# Mutating a nanobody against an anti-sigma factor antagonist

The target is an anti-sigma factor antagonist from Leptolyngbyaceae: MVFLEESKSVLIQPQGLLDSQGGASLQQQISAIEHQRYPLWILDLSQVEFIDSAGLFALVSGLNTASRNQCRLVVCNLPPAVQIIFEITQLDQAFEIFESQADVAAAYQRTPMLLHSVRQAA

The starting nanobody, numbered sequentially along its chain: QVQLQESGGGLVQPGGSLRLSCTASESNLNIIIIGWYRQISGKERELVARIIERKPKIDYSDSVKGRFTITRDNTKNTVYLQMNSLKRGDTAVYYCNAVIMADGSVAEIWGQGTQVTVSS

Modelled complex:
Amino acid sequence: MVFLEESKSVLIQPQGLLDSQGGASLQQQISAIEHQRYPLWILDLSQVEFIDSAGLFALVSGLNTASRNQCRLVVCNLPPAVQIIFEITQLDQAFEIFESQADVAAAYQRTPMLLHSVRQAA
Amino acid sequence: QVQLQESGGGLVQPGGSLRLSCTASESNLNIIIIGWYRQISGKERELVARIIERKPKIDYSDSVKGRFTITRDNTKNTVYLQMNSLKRGDTAVYYCNAVIMADGSVAEIWGQGTQVTVSS
């Protein structure tokens, strides 16, 4: 019997500005996957260049969506500027945060699979 | 404008108890984190206890663990801090703190503080 549960993670990697527009795009991506039975959502912030209050709202909305669907949302690769904002806003306490995707994989004993279905489309 | 109002502070003898309450001015808030900090005179504010809603998790500082209990009511717009076995070192201004989602943003709110004095 082959277990496929380790292929049931999704990688979400927003790029550029997590502002009102980037945040809305992130919320759309999460909405597209929220019912697809991914028990682990990996939010990699390595490509985020800027985040404001609207972007933070989008991240927390994603956390709430994962919770409602009994999915686990984790965050990794926080850029230094984003990490400072998380600390100032206490969101570093609200999220489960890892240094890297590899650390997520080690903690959950899963091989992360990049699912190309989550795209940053207009 | 969301405001946090603390009450229940006062003067108490060592070994005594107090119950602090913190009420948000609006009842429909999406609260992410809510809790209590304190400022002992001459020191910076420090965590006492907090509830992180979505983990869920309750954090206590080591200095209060086992003596203080944080709870929420069923409406989730009020948080309580039951403080038992109070010591002189617990004398401080106690502040309610919340991280909320409101009006398309994430906001941090502080109360004005309530004085707790433990003195014989």

Nothing here is measured in a lab: structures and outcomes alike are computed predictions.

## Step 1: Ile32Val

What happens when Ile32, in the binder's CDR1, is shortened to valine?

Result: The predicted effect is negative. Ile32 rests against Val60 on a target helix, whereas valine only grazes target Val60, Leu91 and Ala94. Binder Arg50 gains a hydrogen bond to target Gln90, but the looser hydrophobic fit probably outweighs it. Ile32 stays.

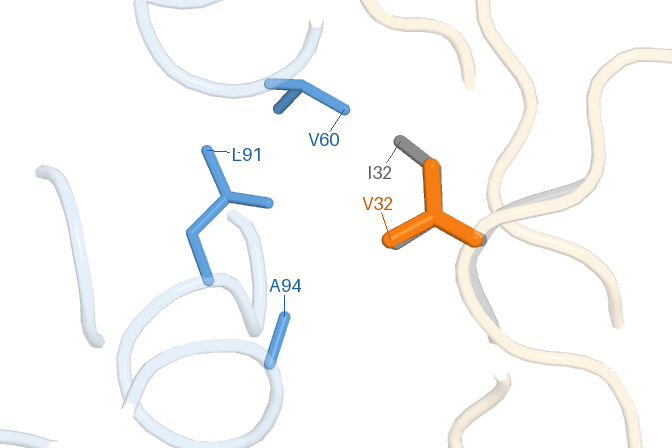
Ile32Val beside target Val60, Leu91 and Ala94, with the old side chain gray, the new one orange and target residues blue. Each close-up shows one of several predicted models, with close polar atoms joined by dashes; a bond that most other predictions lack is treated as absent in the text.

## Step 2: Glu108Gln

How does the design fare when an amide replaces the acid of binder Glu108, in CDR3?

Result: The calculation favors Glu108Gln, and it joins the baseline. Glutamine keeps the hydrogen bond to target Gln90 and adds one to the backbone of target Ile88. Unlike a charged glutamate, an amide can donate to a backbone carbonyl, which may explain the gain. Elsewhere, binder Ile32 now meets target Leu91, and binder Arg50 bonds to Gln90.

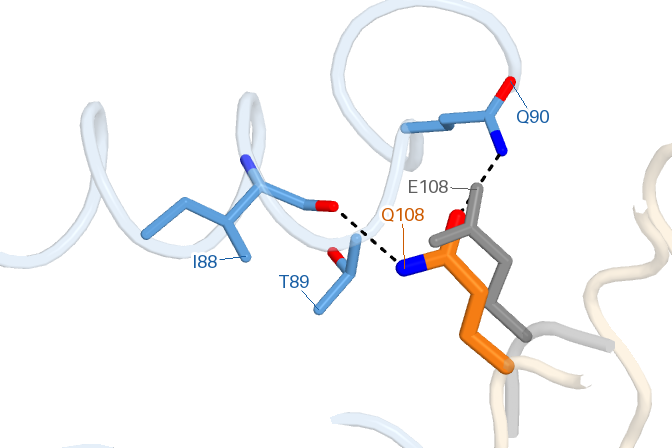
Glu108Gln with target Ile88, Thr89 and Gln90.

## Step 3: Ile34Val

Does trimming the binder's CDR1 residue Ile34 to valine matter?

Result: Yes, the predicted effect is positive, and Val34 is carried forward. Neither side chain makes lasting contact with the target, so the contacts do not explain the improvement.

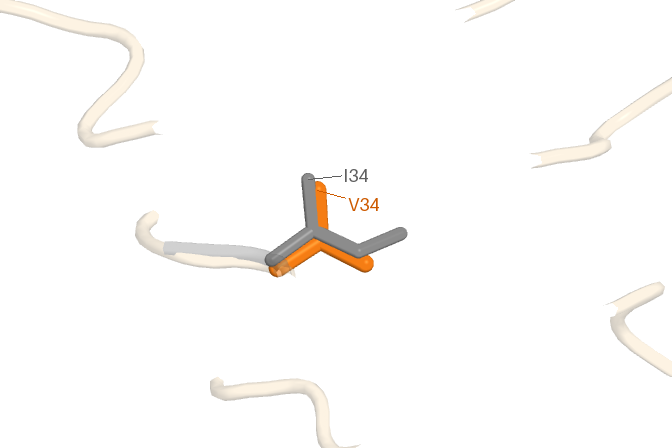
Ile34Val, with no target residue close enough to draw.

## Step 4: Asn97Thr

What follows when threonine replaces Asn97 in the binder's CDR3?

Result: Asn97Thr is strongly disfavored, so Asn97 remains. Asparagine hydrogen-bonds to Gln90, in a target loop, while threonine hardly reaches it. Binder Gln108 also loses its bonds to Gln90 and the target's Ile88 backbone. Threonine holds its polar group closer to the main chain, perhaps too close to support this network.

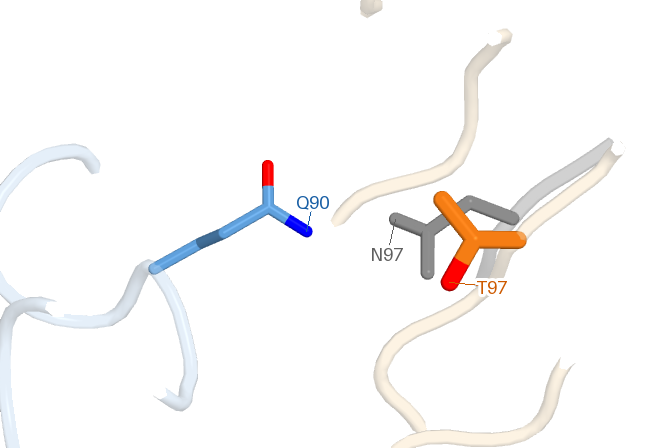
Asn97Thr next to target Gln90.

## Step 5: Val99Gln

How does a polar glutamine compare with Val99 in the binder's CDR3?

Result: The predicted effect is strongly negative, and the baseline keeps Val99. Valine lies against target Gln90. The variant cannot be placed reliably on the target, so its contacts are unknown. One possibility is that the longer side chain crowds the hydrogen bonds around Gln90.

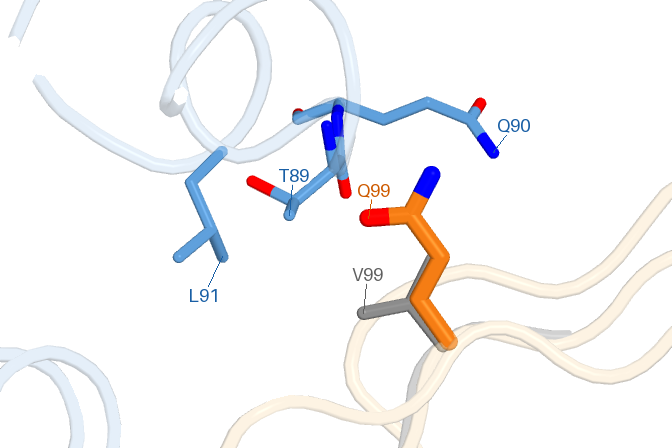
Val99Gln laid onto the earlier design's pose, with target Thr89, Gln90 and Leu91.

## Step 6: Ile32Leu

What is the effect of exchanging binder Ile32 for its isomer, leucine?

Result: The calculation disfavors Ile32Leu, and it is dropped. Isoleucine spans target Val60 and Leu91, but leucine holds only Val60. The design falls behind even though the backbone of binder Val106 gains a hydrogen bond to target Ser53. Since the isomers match in size, the position of the branch seems to matter.

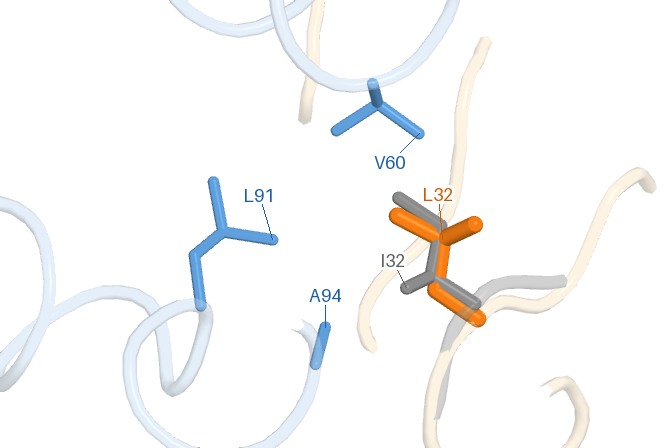
Ile32Leu among target Val60, Leu91 and Ala94.

## Step 7: Asn30Lys

What does a lysine do in place of Asn30, in the binder's CDR1?

Result: Asn30Lys has a large negative predicted effect and is not kept. Asparagine just brushes target Asn64, and lysine finds no consistent partner. So small a change in contacts does not account for the size of the setback.

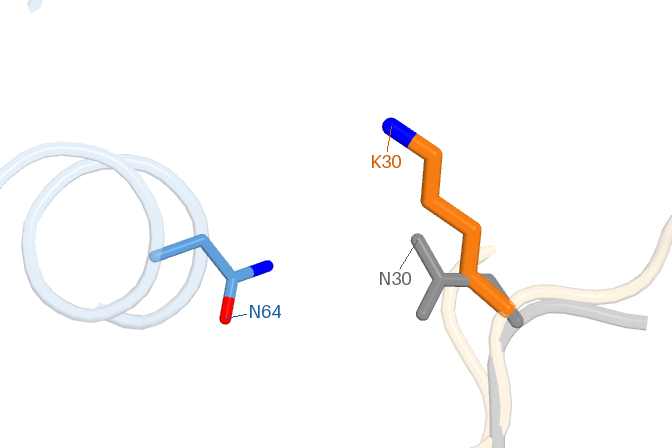
Asn30Lys near target Asn64.

## Step 8: Gly104Ser

Does the prediction move when Gly104, in the binder's CDR3, becomes serine?

Result: The effect is about neutral, and Gly104 stays. Either residue only skims target Ser53, Ala54 and Phe57. There appears to be room for a small side chain but little for it to do.

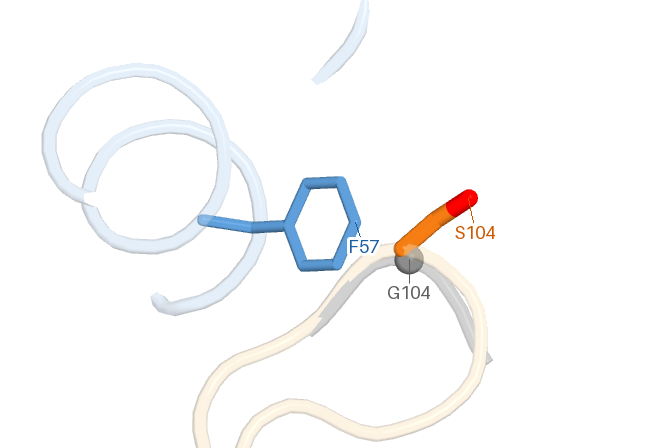
Gly104Ser beside target Phe57.

## Step 9: Ile32Tyr

How does the design respond to an aromatic tyrosine in place of binder Ile32?

Result: Ile32Tyr is heavily disfavored, leaving the baseline unchanged. Tyrosine still contacts target Val60, and it leans on and hydrogen-bonds to target Asn64, but it gives up target Leu91. Binder Lys55 also gains contact with target Ala94. The additions apparently cannot replace isoleucine's compact fit against Val60 and Leu91.

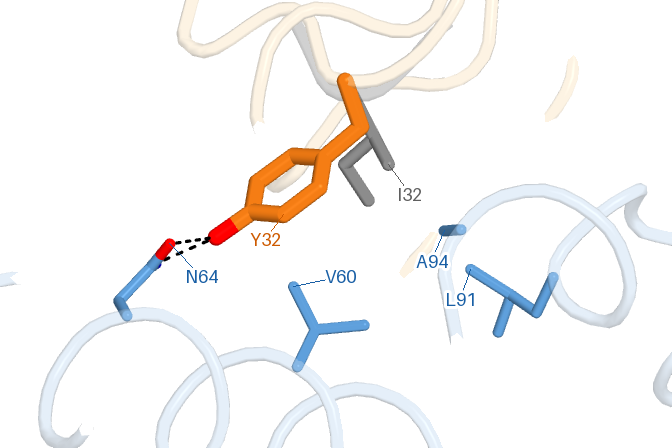
Ile32Tyr with target Val60, Asn64, Leu91 and Ala94.

## Step 10: Met101Gln

What happens when Met101, in the binder's CDR3, becomes glutamine, which is similar in length but polar?

Result: The predicted effect is sharply negative, so Met101 is retained. Methionine covers target Phe57, Val60 and Ser61. Glutamine still lies on Phe57 and Val60, and it hydrogen-bonds to the target's Ser61, Asn64 and Phe57 backbone. However, the binder shifts, losing the bond from its Arg50 to target Gln90 and the backbone pairing of its Val106 with target Ser53. The new polar contacts seem to come at the expense of the wider fit.

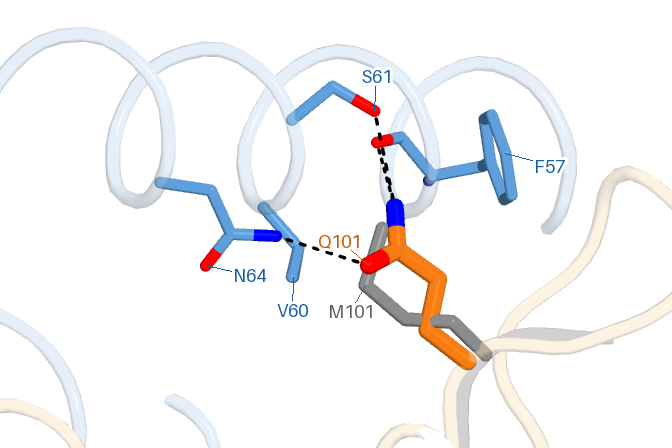
Met101Gln against target Phe57, Val60, Ser61 and Asn64.

## Step 11: Arg50Tyr

How does tyrosine compare with Arg50 in the binder's CDR2?

Result: The calculation strongly disfavors Arg50Tyr, and arginine stays. Arg50 hydrogen-bonds to target Gln90 and Gln93 while resting against the latter. With tyrosine, no dependable arrangement of the complex emerges. A rigid ring with one hydroxyl probably cannot bridge these glutamines as flexible, donor-rich arginine does.

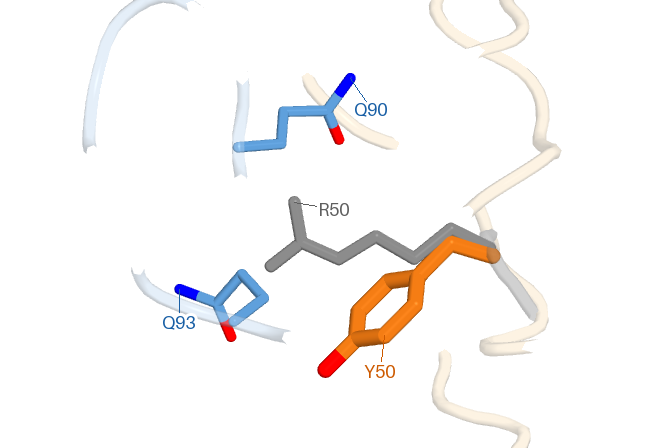
Arg50Tyr laid onto the earlier design's pose, with target Gln90 and Gln93.

## Step 12: Ile52Lys

What comes of putting a charged lysine at Ile52, in the binder's CDR2?

Result: The predicted effect is negative, and the mutation is set aside. Lysine keeps isoleucine's contact with target Gln93 and adds a hydrogen bond to it, but other contacts rearrange. Binder Arg54 leaves target Leu63 for Ala94 and Phe95, bonding to the Phe95 backbone. Binder Ile32 loses target Leu91, and binder Lys55 loses its bond to the Gln93 backbone. These losses plausibly exceed the gains.

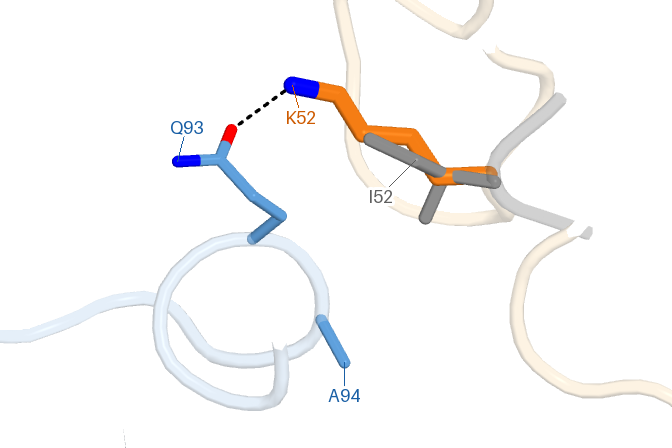
Ile52Lys next to target Gln93 and Ala94.

## Step 13: Arg54Gln

Does it matter if the binder's CDR2 residue Arg54 becomes an uncharged glutamine?

Result: The prediction is essentially unchanged, so the baseline is too. Both residues sit against target Leu63, and a new hydrogen bond from the backbone of binder Val106 to target Ser53 brings no clear benefit. The charge at position 54 appears dispensable.

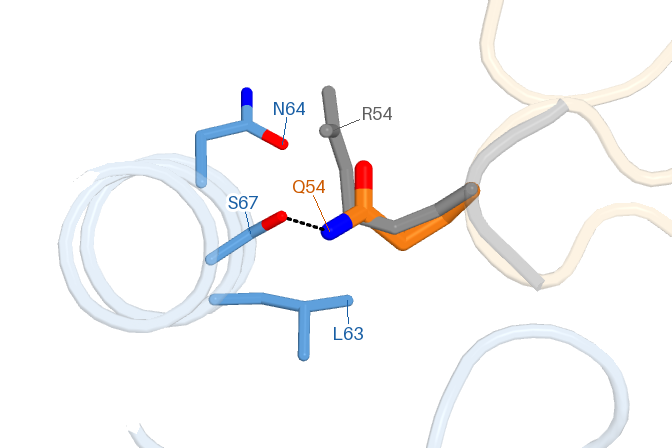
Arg54Gln with target Leu63, Asn64 and Ser67.

## Step 14: Arg54Ile

What if binder Arg54 becomes a branched, nonpolar isoleucine?

Result: Arg54Ile is favored by the calculation and enters the baseline. Isoleucine keeps the contact with target Leu63 and also nestles against Asn64, while binder Lys55 settles onto target Ala94. Since removing the charge with glutamine is neutral, the gain more likely reflects a better nonpolar fit against this helix.

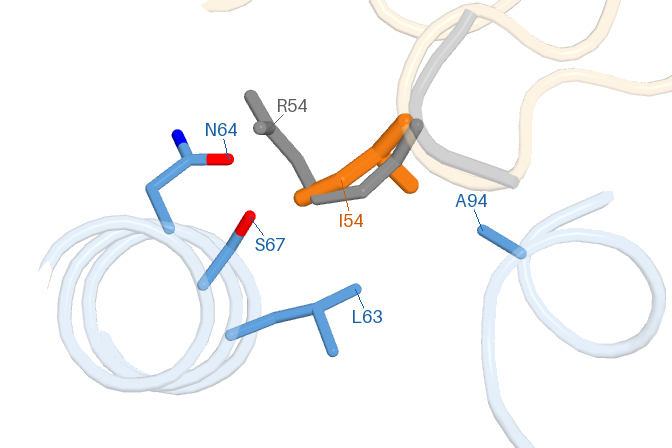
Arg54Ile with target Leu63, Asn64, Ser67 and Ala94.

## Step 15: Ile32Trp

How does tryptophan, the largest side chain, fare in place of binder Ile32?

Result: The predicted effect is strongly negative, and Ile32 is kept. Like tyrosine, tryptophan contacts target Val60 and Asn64 at the cost of Leu91. Binder Val99 also loses its packing against target Gln90, and binder Ser105 its hydrogen bond to target Ser53. With smaller, isomeric and aromatic replacements all disfavored, this site seems to select for shape.

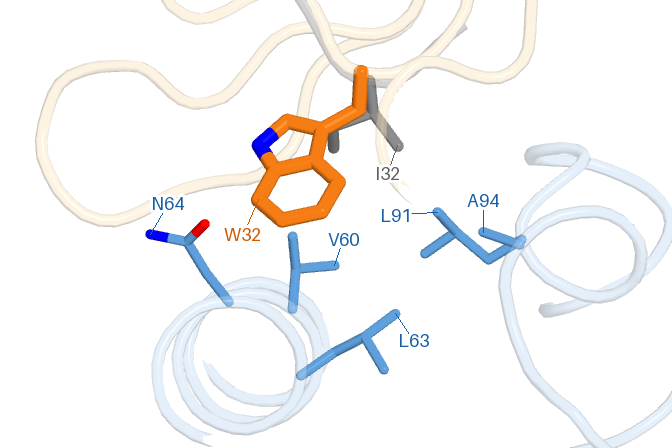
Ile32Trp among target Val60, Leu63, Asn64, Leu91 and Ala94.

## Step 16: Asp103Glu

What does lengthening Asp103 to glutamate do in the binder's CDR3?

Result: The calculation shows no real preference, and Asp103 remains. Neither acid engages the target persistently. Binder Ser105 loses its hydrogen bond to target Ser53, which suggests that this bond contributes little.

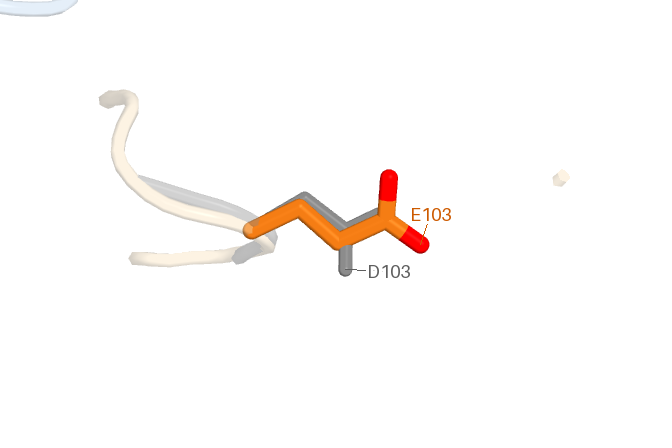
Asp103Glu, with no target residue near enough to show.

## Step 17: Gly104Ser

How does the binder mutation Gly104Ser fare now that the baseline carries Ile54?

Result: Its predicted effect is again about neutral, and it is not adopted. Serine, like glycine, makes only glancing contact with target Ser53, Ala54 and Phe57. The bond from binder Ser105 to Ser53 disappears without evident cost.

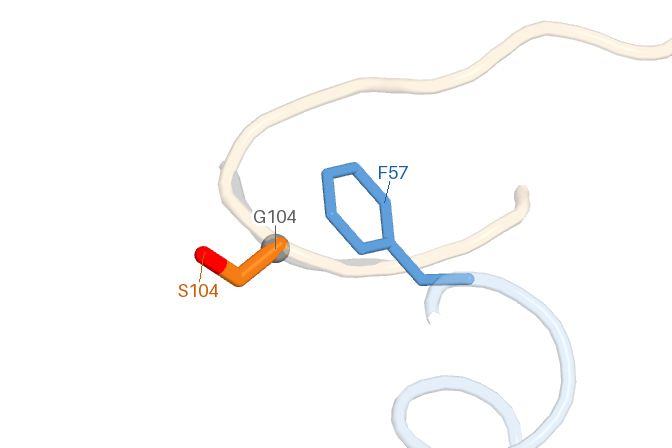
Gly104Ser near target Phe57.

## What the predictions favor

The best design overall carries Ile34Val/Arg54Ile/Glu108Gln. It is strongly favored over the starting nanobody, and its interface is predicted with confidence.

Its sequence is: QVQLQESGGGLVQPGGSLRLSCTASESNLNIIIVGWYRQISGKERELVARIIEIKPKIDYSDSVKGRFTITRDNTKNTVYLQMNSLKRGDTAVYYCNAVIMADGSVAQIWGQGTQVTVSS

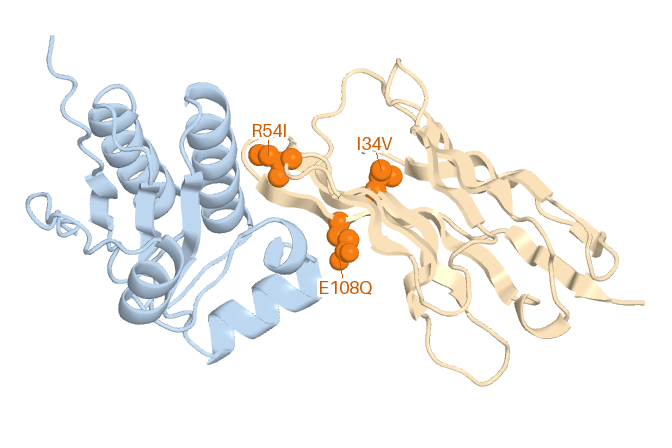
The final complex, with the target pale blue, the binder pale orange and side chains that differ from the start as orange spheres.

Around target Gln90, the predictions favor a network of polar side chains with the right reach. Binder Tyr37, Arg50, Asn97 and Gln108 hydrogen-bond to it, while nonpolar Ile33 and Val99 flank it. An amide is preferred to an acid at binder position 108, where it also reaches the target's Ile88 backbone. Binder Arg50 extends the network to target Gln93, with binder Ile52 and Lys55 engaging both Gln93 and Ala94.

Along the target's helical surface from Ser53 to Asn64, they favor well-fitted aliphatic side chains. Binder Ile32 links target Val60 to Leu91, binder Met101 covers Phe57, Val60 and Ser61, and binder Ile54 meets Leu63 and Asn64. Binder Val106, not varied here, lies on target Leu56 and Phe57 and pairs its backbone with that of Ser53.

The calculations argue against reshaping binder Ile32, especially into an aromatic residue, and against glutamine at 99 or 101, lysine at 52, threonine at 97 and tyrosine at 50. An added hydrogen bond is no assurance of progress when existing contacts are displaced. The conservative mutations at binder positions 103 and 104 make little difference, while valine is preferred to isoleucine at 34, and asparagine to lysine at 30, for reasons the contacts do not reveal.